Side-chain replacements in a minibinder against a betaproteobacterial cytochrome c domain-containing protein

The target was a cytochrome c domain-containing protein from Betaproteobacteria.

Target sequence: MSFARTLAATLGASATLACLSTADAASPRCPESRATKKAPDDYLQRKNPVAPEAYKKKVAEEIFFGDGLSIACASCHGAKGDGAGDMASMFDPPPRNFRCKATMADVPDGQVFWVVRFGSPGTSMPPHKHLSDERIWQVVLYLRQLAN

Starting binder sequence: GLSPEEKAQLEAEKLLRMYAVAFKLLSNVIYDVKNDKSLSPEERAYSKEYIKSQKKIHKQVFLNLKEEFKEQGFLDSPEFKEIRRLYKELKAQ

Modelled complex:
């Protein structure tokens, strides 16, 4: 029996259920309530400076689906931004579902910006410090378009 | 399609790769925060809180993997040696 096959059987049977779950299909959660470490007040007050006519959808999509320098947003958040990416089942709490208007309406643009740049303590959302301010703001516009 | 055993093997290989990526990612974050002199005190404190939470999670992941590899007699395997190498690099940060 191969090592990978043995490890898979053992992890599925003996791994902690809190960390790994075969039942966690990364289903969309809407609405979702979770405690999220807030950005500093000055960031919470920031409005997205990118006007609608300056939105660069191709730039935002290149970042969301992969820029070659860091892990793609879609790997965790899914190609549709619903929190159901390939890696989603590894995480507790699961990746946020950007398609949920009820959840996202309560999240200011500045909070989204902050979390993209600095990550979110207590979650697996990593910082993306290599992205310029403008590129993060373009991504924020993209994420807002995903809400239904 | 794939048999149940083949699907389980592919999922295990994917999980091991994801853990390796996670260890490397956190090592890079720690390095970047240490060397970023432009961080405000508040930004640095926030980043340190992120790193602290992730170090705790990654330590437990490594200990669980080590115990599993030990129970199966695979501590000398290339797969475990690579995971241990990446974890050592993370700890050295």
């Amino acid at each position: 029996m191969s090592f990978a096959r043995t490890l898979a059987a053992t992890l599925g049977a003996s791994a902690t259920l809190a960390c790994l779950s075969t039942a966690d299909a990364a289903s969309p959660r809407c609405p979702e309530s979770r405690a999220t470490k807030k950005a500093p007040d000055d960031y919470l007050q920031r409005k997205n400076p990118v006007a609608p006519e300056a939105y660069k959808k191709k730039v935002a999509e290149e970042i969301f689906f992969g820029d070659g320098l860091s892990i793609a947003c879609a790997s965790c958040h899914g190609a549709k931004g619903d929190g159901a990416g390939d890696m989603a089942s590894m995480f507790d709490p699961p990746p946020r579902n950007f398609r949920c208007k009820a959840t996202m309406a309560d999240v200011p643009d500045g909070q989204v910006f902050w979390v993209v740049r600095f990550g979110s303590p207590g979650t697996s959302m990593p910082p993306h410090k290599h992205l310029s301010d403008e590129r993060i703001w373009q991504v924020v516009l993209y994420l807002r378009q995903l809400a239904n | 399609g794939l048999s149940p055993e083949e699907k389980a093997q592919l999922e295990a290989e994917k999980l091991l790769r994801m853990y390796a990526v996670a260890f490397k990612l956190l090592s890079n974050v720690i390095y970047d925060v240490k060397n970023d002199k432009s961080l405000s005190p508040e930004e640095r404190a926030y980043s340190k809180e992120y790193i602290k939470s992730q170090k705790k999670i990654h330590k437990q992941v490594f200990l669980n993997l080590k115990e599993e590899f030990k129970e199966q007699g695979f501590l000398d395997s290339p797969e475990f040696k690579e995971i241990r190498r990446l974890y050592k690099e993370l700890k050295a940060q």

All structures were computed rather than measured, and every statement about binding is a prediction drawn from a modeled interface.

Carrying M18Q, V21T, N28E and E68Y, the modeled complex appeared more stable than that of the starting design. In binder helix 1, Gln18 kept the methionine's packing against target Met87 and Met90 and added a hydrogen bond to the Asp86 backbone. Binder Thr21 newly reached target Met87, while position 28 still lacked a steady contact. In helix 2, Tyr68 lay against target Phe3 and Thr6, whereas the glutamate had met Leu7 and Thr10. The binder also shifted, and no single replacement could be credited. This variant became the parent.

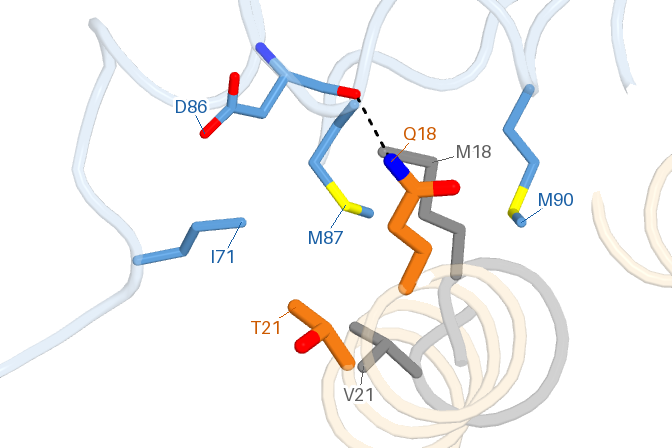
M18Q and V21T near target Ile71, Asp86, Met87 and Met90, with old side chains in gray, new ones in orange and target residues in blue. These views use one predicted model apiece and draw its polar contacts as dashes; the text counts only contacts that most of the models share.

S27L was predicted to make binding weaker than the parent's. Neither serine nor leucine at this helix 1 position touched the target steadily. The binder moved on the target, but the contacts did not explain the loss, and Ser27 was retained.

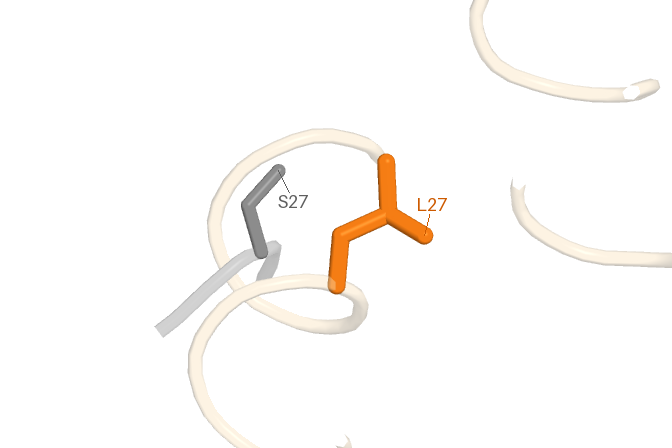
S27L, with no target residue close enough to be drawn.

With Y46F, the binder was expected to bind the target far worse. In helix 2, Tyr46 had packed against target Lys37, Trp114, Phe118 and Pro121 and formed hydrogen bonds to Trp114 and the Gly119 backbone. Phenylalanine preserved the packing but lost both bonds, and the pose changed. Since the two residues differ only by a hydroxyl, that group probably anchored the ring in place. Tyr46 was kept.

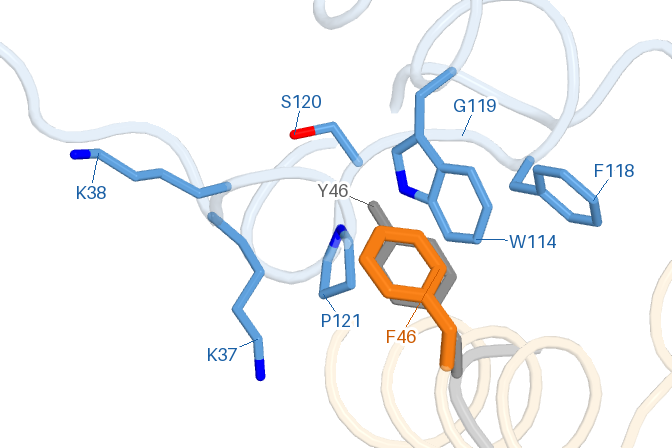
Y46F among target Lys37, Trp114, Phe118, Gly119 and Pro121.

For L39F, predicted binding was about steady. Leu39, in a binder loop, had only grazed target Phe118 and Lys129. The larger ring packed against Lys129, which also gained a hydrogen bond from binder Ser38. These peripheral contacts seemed to add little, and the parent was unchanged.

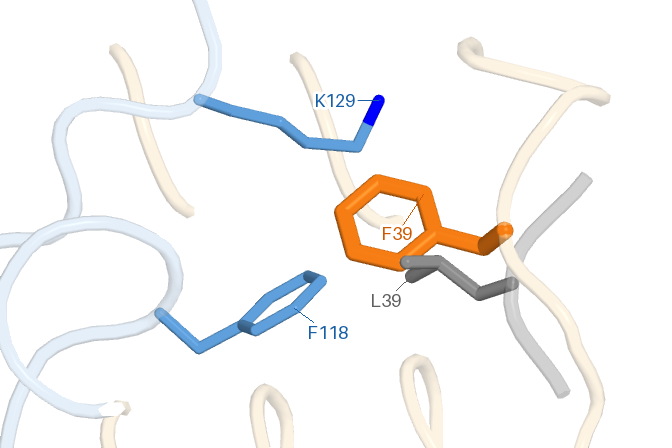
L39F beside target Phe118 and Lys129.

Carrying Q54N, the modeled complex appeared much more stable than the parent's. Gln54 in binder helix 2 had formed a hydrogen bond to the backbone of target Thr123. Asparagine kept it and added another to Ser124. Being one methylene shorter, it may have placed its amide more suitably against this target loop, with less flexibility to give up on binding. The replacement was carried forward.

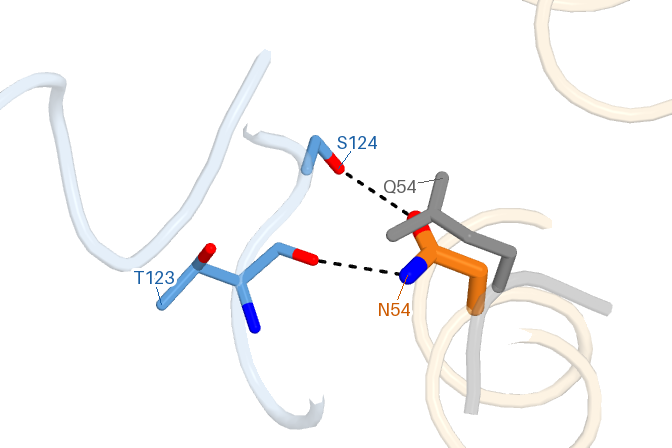
Q54N next to target Thr123 and Ser124.

V61M made essentially no difference to predicted binding. Val61 in binder helix 2 had rested on target Met90, and the longer methionine reached Phe91 as well. Binder Tyr50 meanwhile moved its hydrogen bond from the backbone of target Met125 to that of Ser124. The extra nonpolar contact brought no evident benefit, so valine stayed.

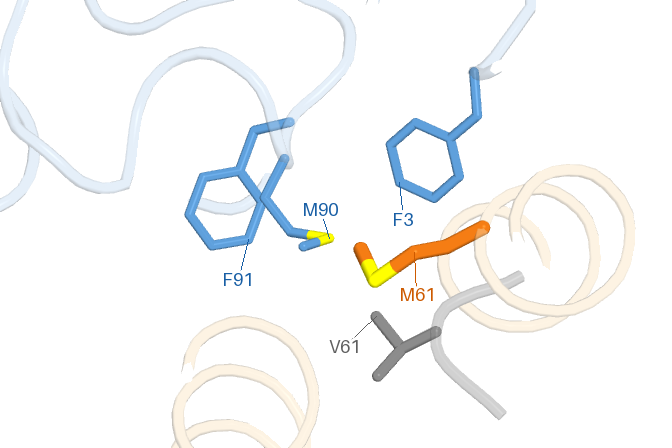
V61M with target Phe3, Met90 and Phe91.

Once Y50Q was made, the binder was predicted to bind far worse. The Tyr50 ring in helix 2 had spread across target Gly119, Ser120, Pro121, Met125, Pro126 and Pro127. Glutamine preserved a hydrogen bond to the Met125 backbone but no longer packed on Met125, Pro126 or Pro127, and binder Asn54 lost its bond to target Thr123. Aromatic rings pack well against prolines, so the broad face of tyrosine was probably what this site required. The variant was discarded.

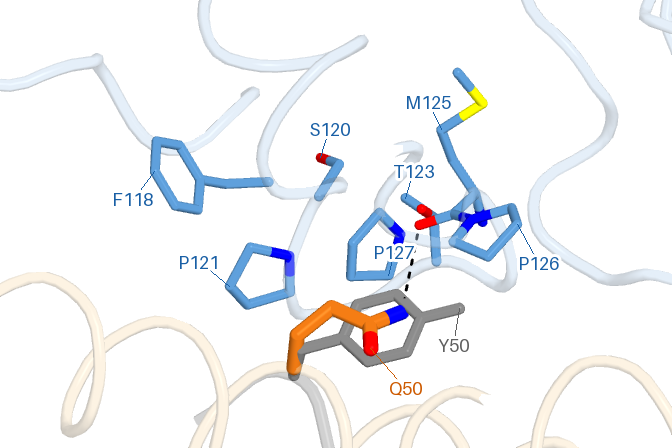
Y50Q against the target loop containing Ser120, Pro121, Met125, Pro126 and Pro127.

For Q18F, E42D, E43S and Y46F together, predicted binding was much lower. The binder could not be placed on the target with confidence, so no new contacts could be assigned. In the parent, Gln18 had engaged target Asp86, Met87 and Met90, while binder Glu42 and Glu43 had lain on target Pro40 and Phe118, respectively. Removal of the Tyr46 hydroxyl, already costly alone, probably contributed, but the shares of the others were unresolved. None was adopted.

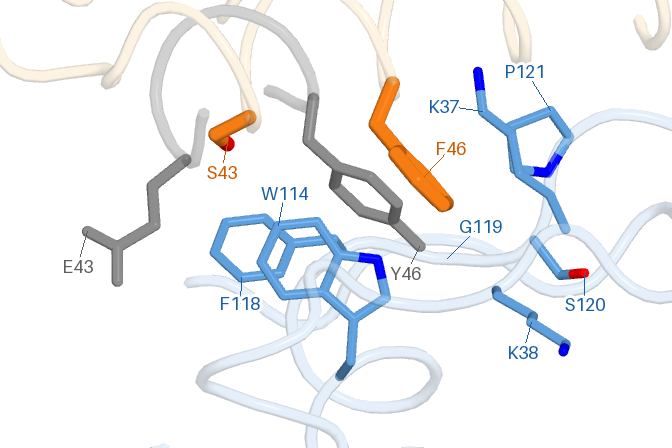
Y46F and E43S with target Lys37, Trp114, Phe118, Gly119 and Pro121.

Carrying L39M, the modeled complex appeared about as stable as the parent's. Like leucine, methionine only brushed target Lys129. Together with the phenylalanine result, this suggested that the binder loop position was indifferent among these hydrophobic side chains. Leucine remained.

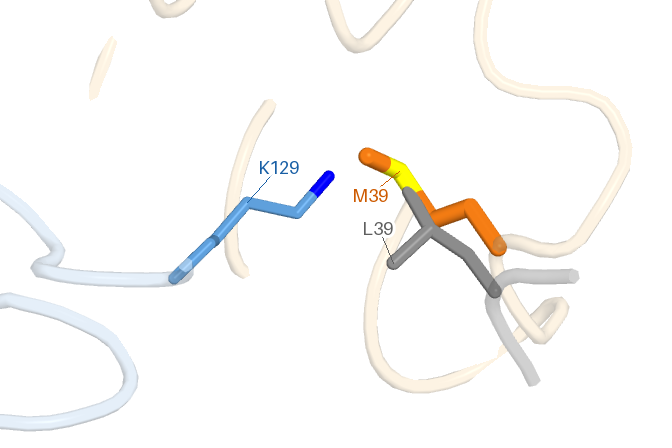
L39M near target Lys129, with the old binder superimposed on the new pose.

A22Y was predicted to strengthen binding. Ala22 in binder helix 1 had touched only target Phe91, whereas tyrosine packed against Ile71, Met87 and Phe91 and formed a hydrogen bond to the Ser124 backbone. The ring apparently filled a hydrophobic space that alanine had left open, with a polar partner available for its hydroxyl. Nearby, binder Gln18 lost its bond to target Asp86, but binder Tyr19 gained one to the backbone of target Met87, and binder Leu15 settled on target Asp86 and Met87. This variant became the parent.

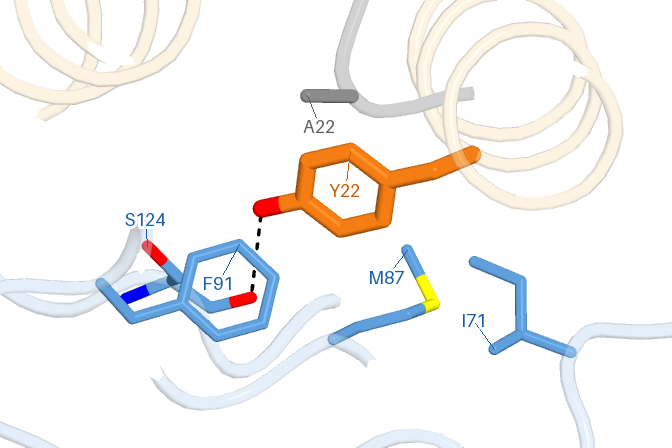
A22Y among target Ile71, Met87, Phe91 and Ser124.

With L15M, the binder was expected to bind about equally well. Methionine at this helix 1 position packed on target Met90 in place of the leucine's partners, Asp86 and Met87. One patch of packing seemed to substitute for another, and Leu15 was retained.

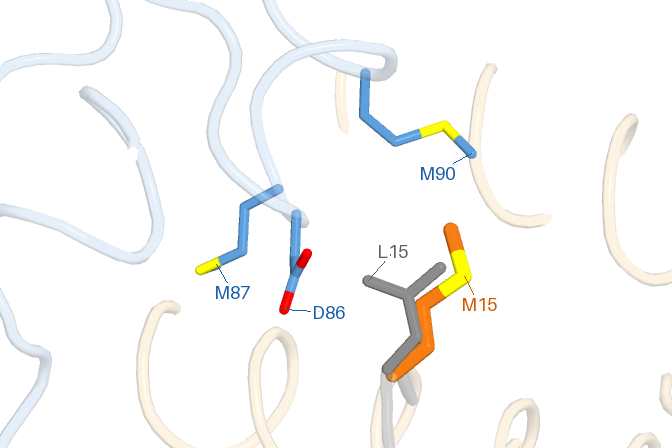
L15M beside target Asp86, Met87 and Met90.

For L65W, predicted binding was lower. Tryptophan in binder helix 2 packed on target Met90, as leucine had, but the neighboring contacts changed. Binder Leu15 and Gln18 lost their packing on target Met87, binder Tyr19 lost its hydrogen bond there, and binder Glu11 came close to the similarly charged target Asp86. The bulky indole may have disturbed the fit of helix 1 against this patch. The replacement was not kept.

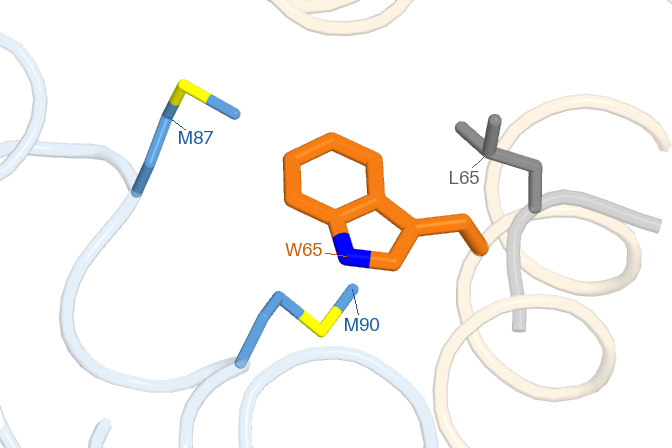
L65W near target Met87 and Met90.

Carrying D32W, the modeled complex appeared roughly as stable as the parent's. Asp32 in binder helix 1 had made no lasting contact, while tryptophan packed against target Phe118, Pro127 and Lys129. Binder Val33 lost its contact with target Lys129, and binder Leu25 traded target Ser70 for Pro126. Such rearrangements may have offset the added packing, and aspartate stayed.

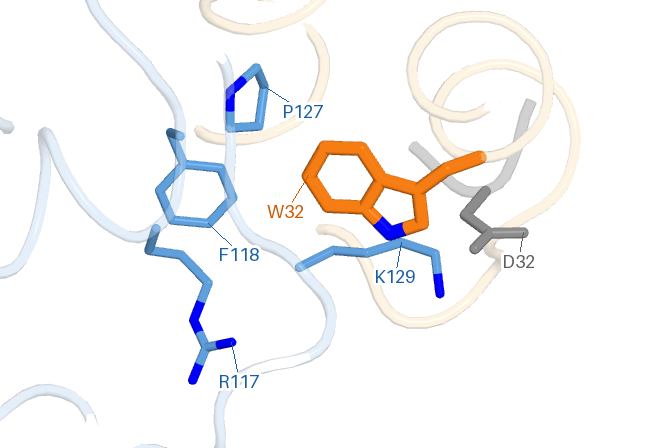
D32W with target Arg117, Phe118, Pro127 and Lys129.

L25I, L26I, V29Q and E43R together were predicted to make binding much weaker. In binder helix 1, Ile25 kept target Ile71 but lost Ser70, Ile26 remained only marginally in touch with target Pro126, and Gln29 put a polar side chain on target Pro127 where valine had been. In helix 2, Arg43 reversed the charge and held target Phe118 but not Trp114. Poorer packing at several sites may have accumulated, although no replacement could be singled out. The parent was retained.

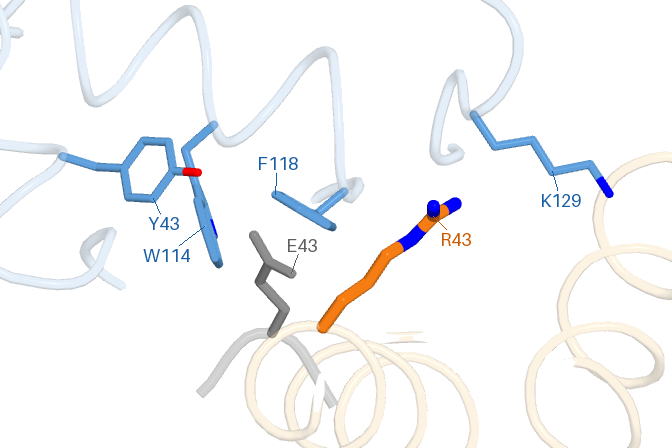
E43R near target Tyr43, Trp114, Phe118 and Lys129.

With Y22R, L25F, L39I and L65A, the binder was expected to bind far worse. Binder Arg22 still met target Phe91 and formed a hydrogen bond to Ser124, but it lost the tyrosine's packing on Ile71 and Met87. Binder Phe25 exchanged target Ser70 for Pro126, binder Ile39 only skimmed target Lys129, and binder Ala65 no longer reached target Met90. The pose also shifted. Reduced hydrophobic cover around the two target methionines was a plausible cause, but the effects were not separable, and all four replacements were dropped.

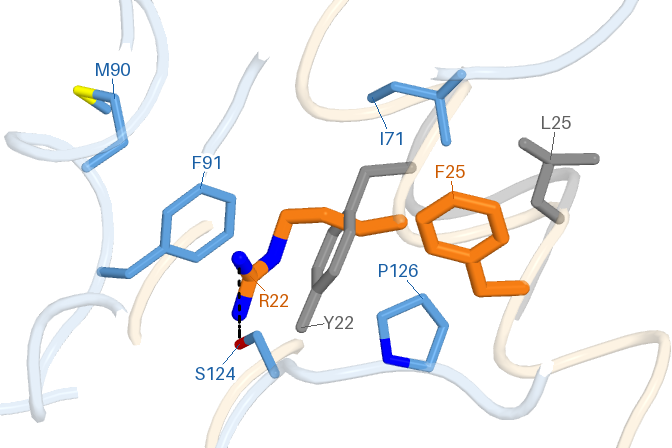
Y22R and L25F with target Ile71, Met90, Phe91, Ser124 and Pro126, with the old binder superimposed on the new pose.

For E43D, predicted binding was lower. Glu43 in binder helix 2 had packed on target Trp114 and Phe118, while aspartate reached only Phe118. The salt bridge between binder Asp36 and target Lys129 also disappeared. Because the charge was unchanged, the shorter reach of the side chain was the likelier cause. Glutamate was kept.

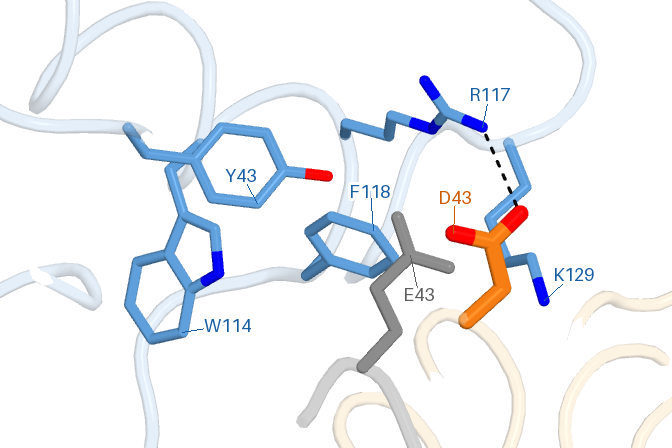
E43D beside target Tyr43, Trp114, Arg117, Phe118 and Lys129.

Carrying E42D, the modeled complex appeared about as stable as the parent's. Both side chains at this helix 2 position packed on target Pro40, and the shorter one avoided the glutamate's close approach to target Asp42. Any repulsion relieved was apparently minor, and the replacement was not adopted.

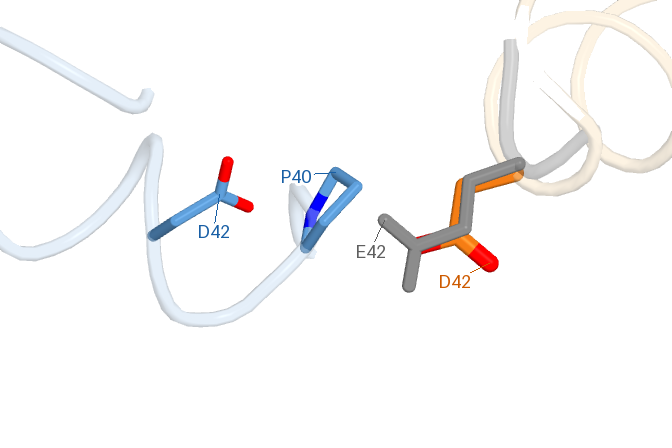
Binder replacement E42D near target Pro40 and Asp42.

The best design overall combined M18Q, V21T, A22Y, N28E, Q54N and E68Y. It was predicted to bind far better than the starting design, and its interface was modeled with confidence.

Final binder sequence: GLSPEEKAQLEAEKLLRQYATYFKLLSEVIYDVKNDKSLSPEERAYSKEYIKSNKKIHKQVFLNLKEYFKEQGFLDSPEFKEIRRLYKELKAQ

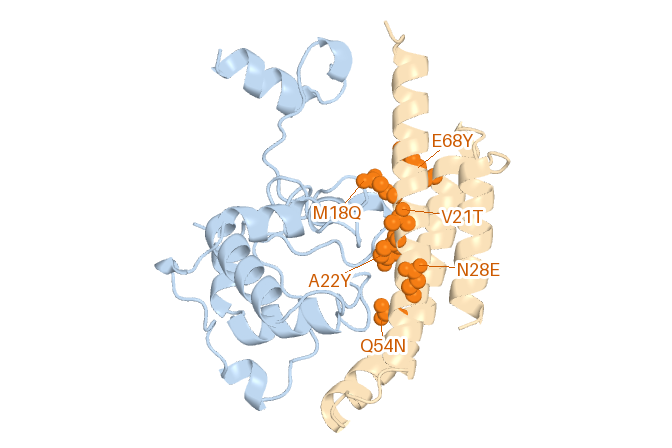
The final complex, with the target in pale blue, the binder in pale orange and the side chains that differ from the start as orange spheres.

The predictions favored a binder that combined aromatic packing with well-placed hydrogen bonds along the target stretch from Trp114 to Pro127. At binder position 46 they favored tyrosine, with its hydroxyl directed at the backbone of target Gly119. Position 50 called for a broad ring against the target's prolines, position 54 for the short amide of asparagine, and position 43 for a side chain with the reach of glutamate toward target Trp114. On the patch formed by target Ile71, Met87, Met90 and Phe91, they favored tyrosine at binder position 22, which also bonded to target Ser124, and medium-sized leucine over tryptophan at position 65.

The changes to avoid, on these predictions, were removing the hydroxyl at binder position 46 or the ring at 50, shortening 43, adding bulk at 65 and placing leucine at 27. Positions 15, 32, 39, 42 and 61 tolerated the single replacements tried, but extra contacts at these sites did not improve predicted binding.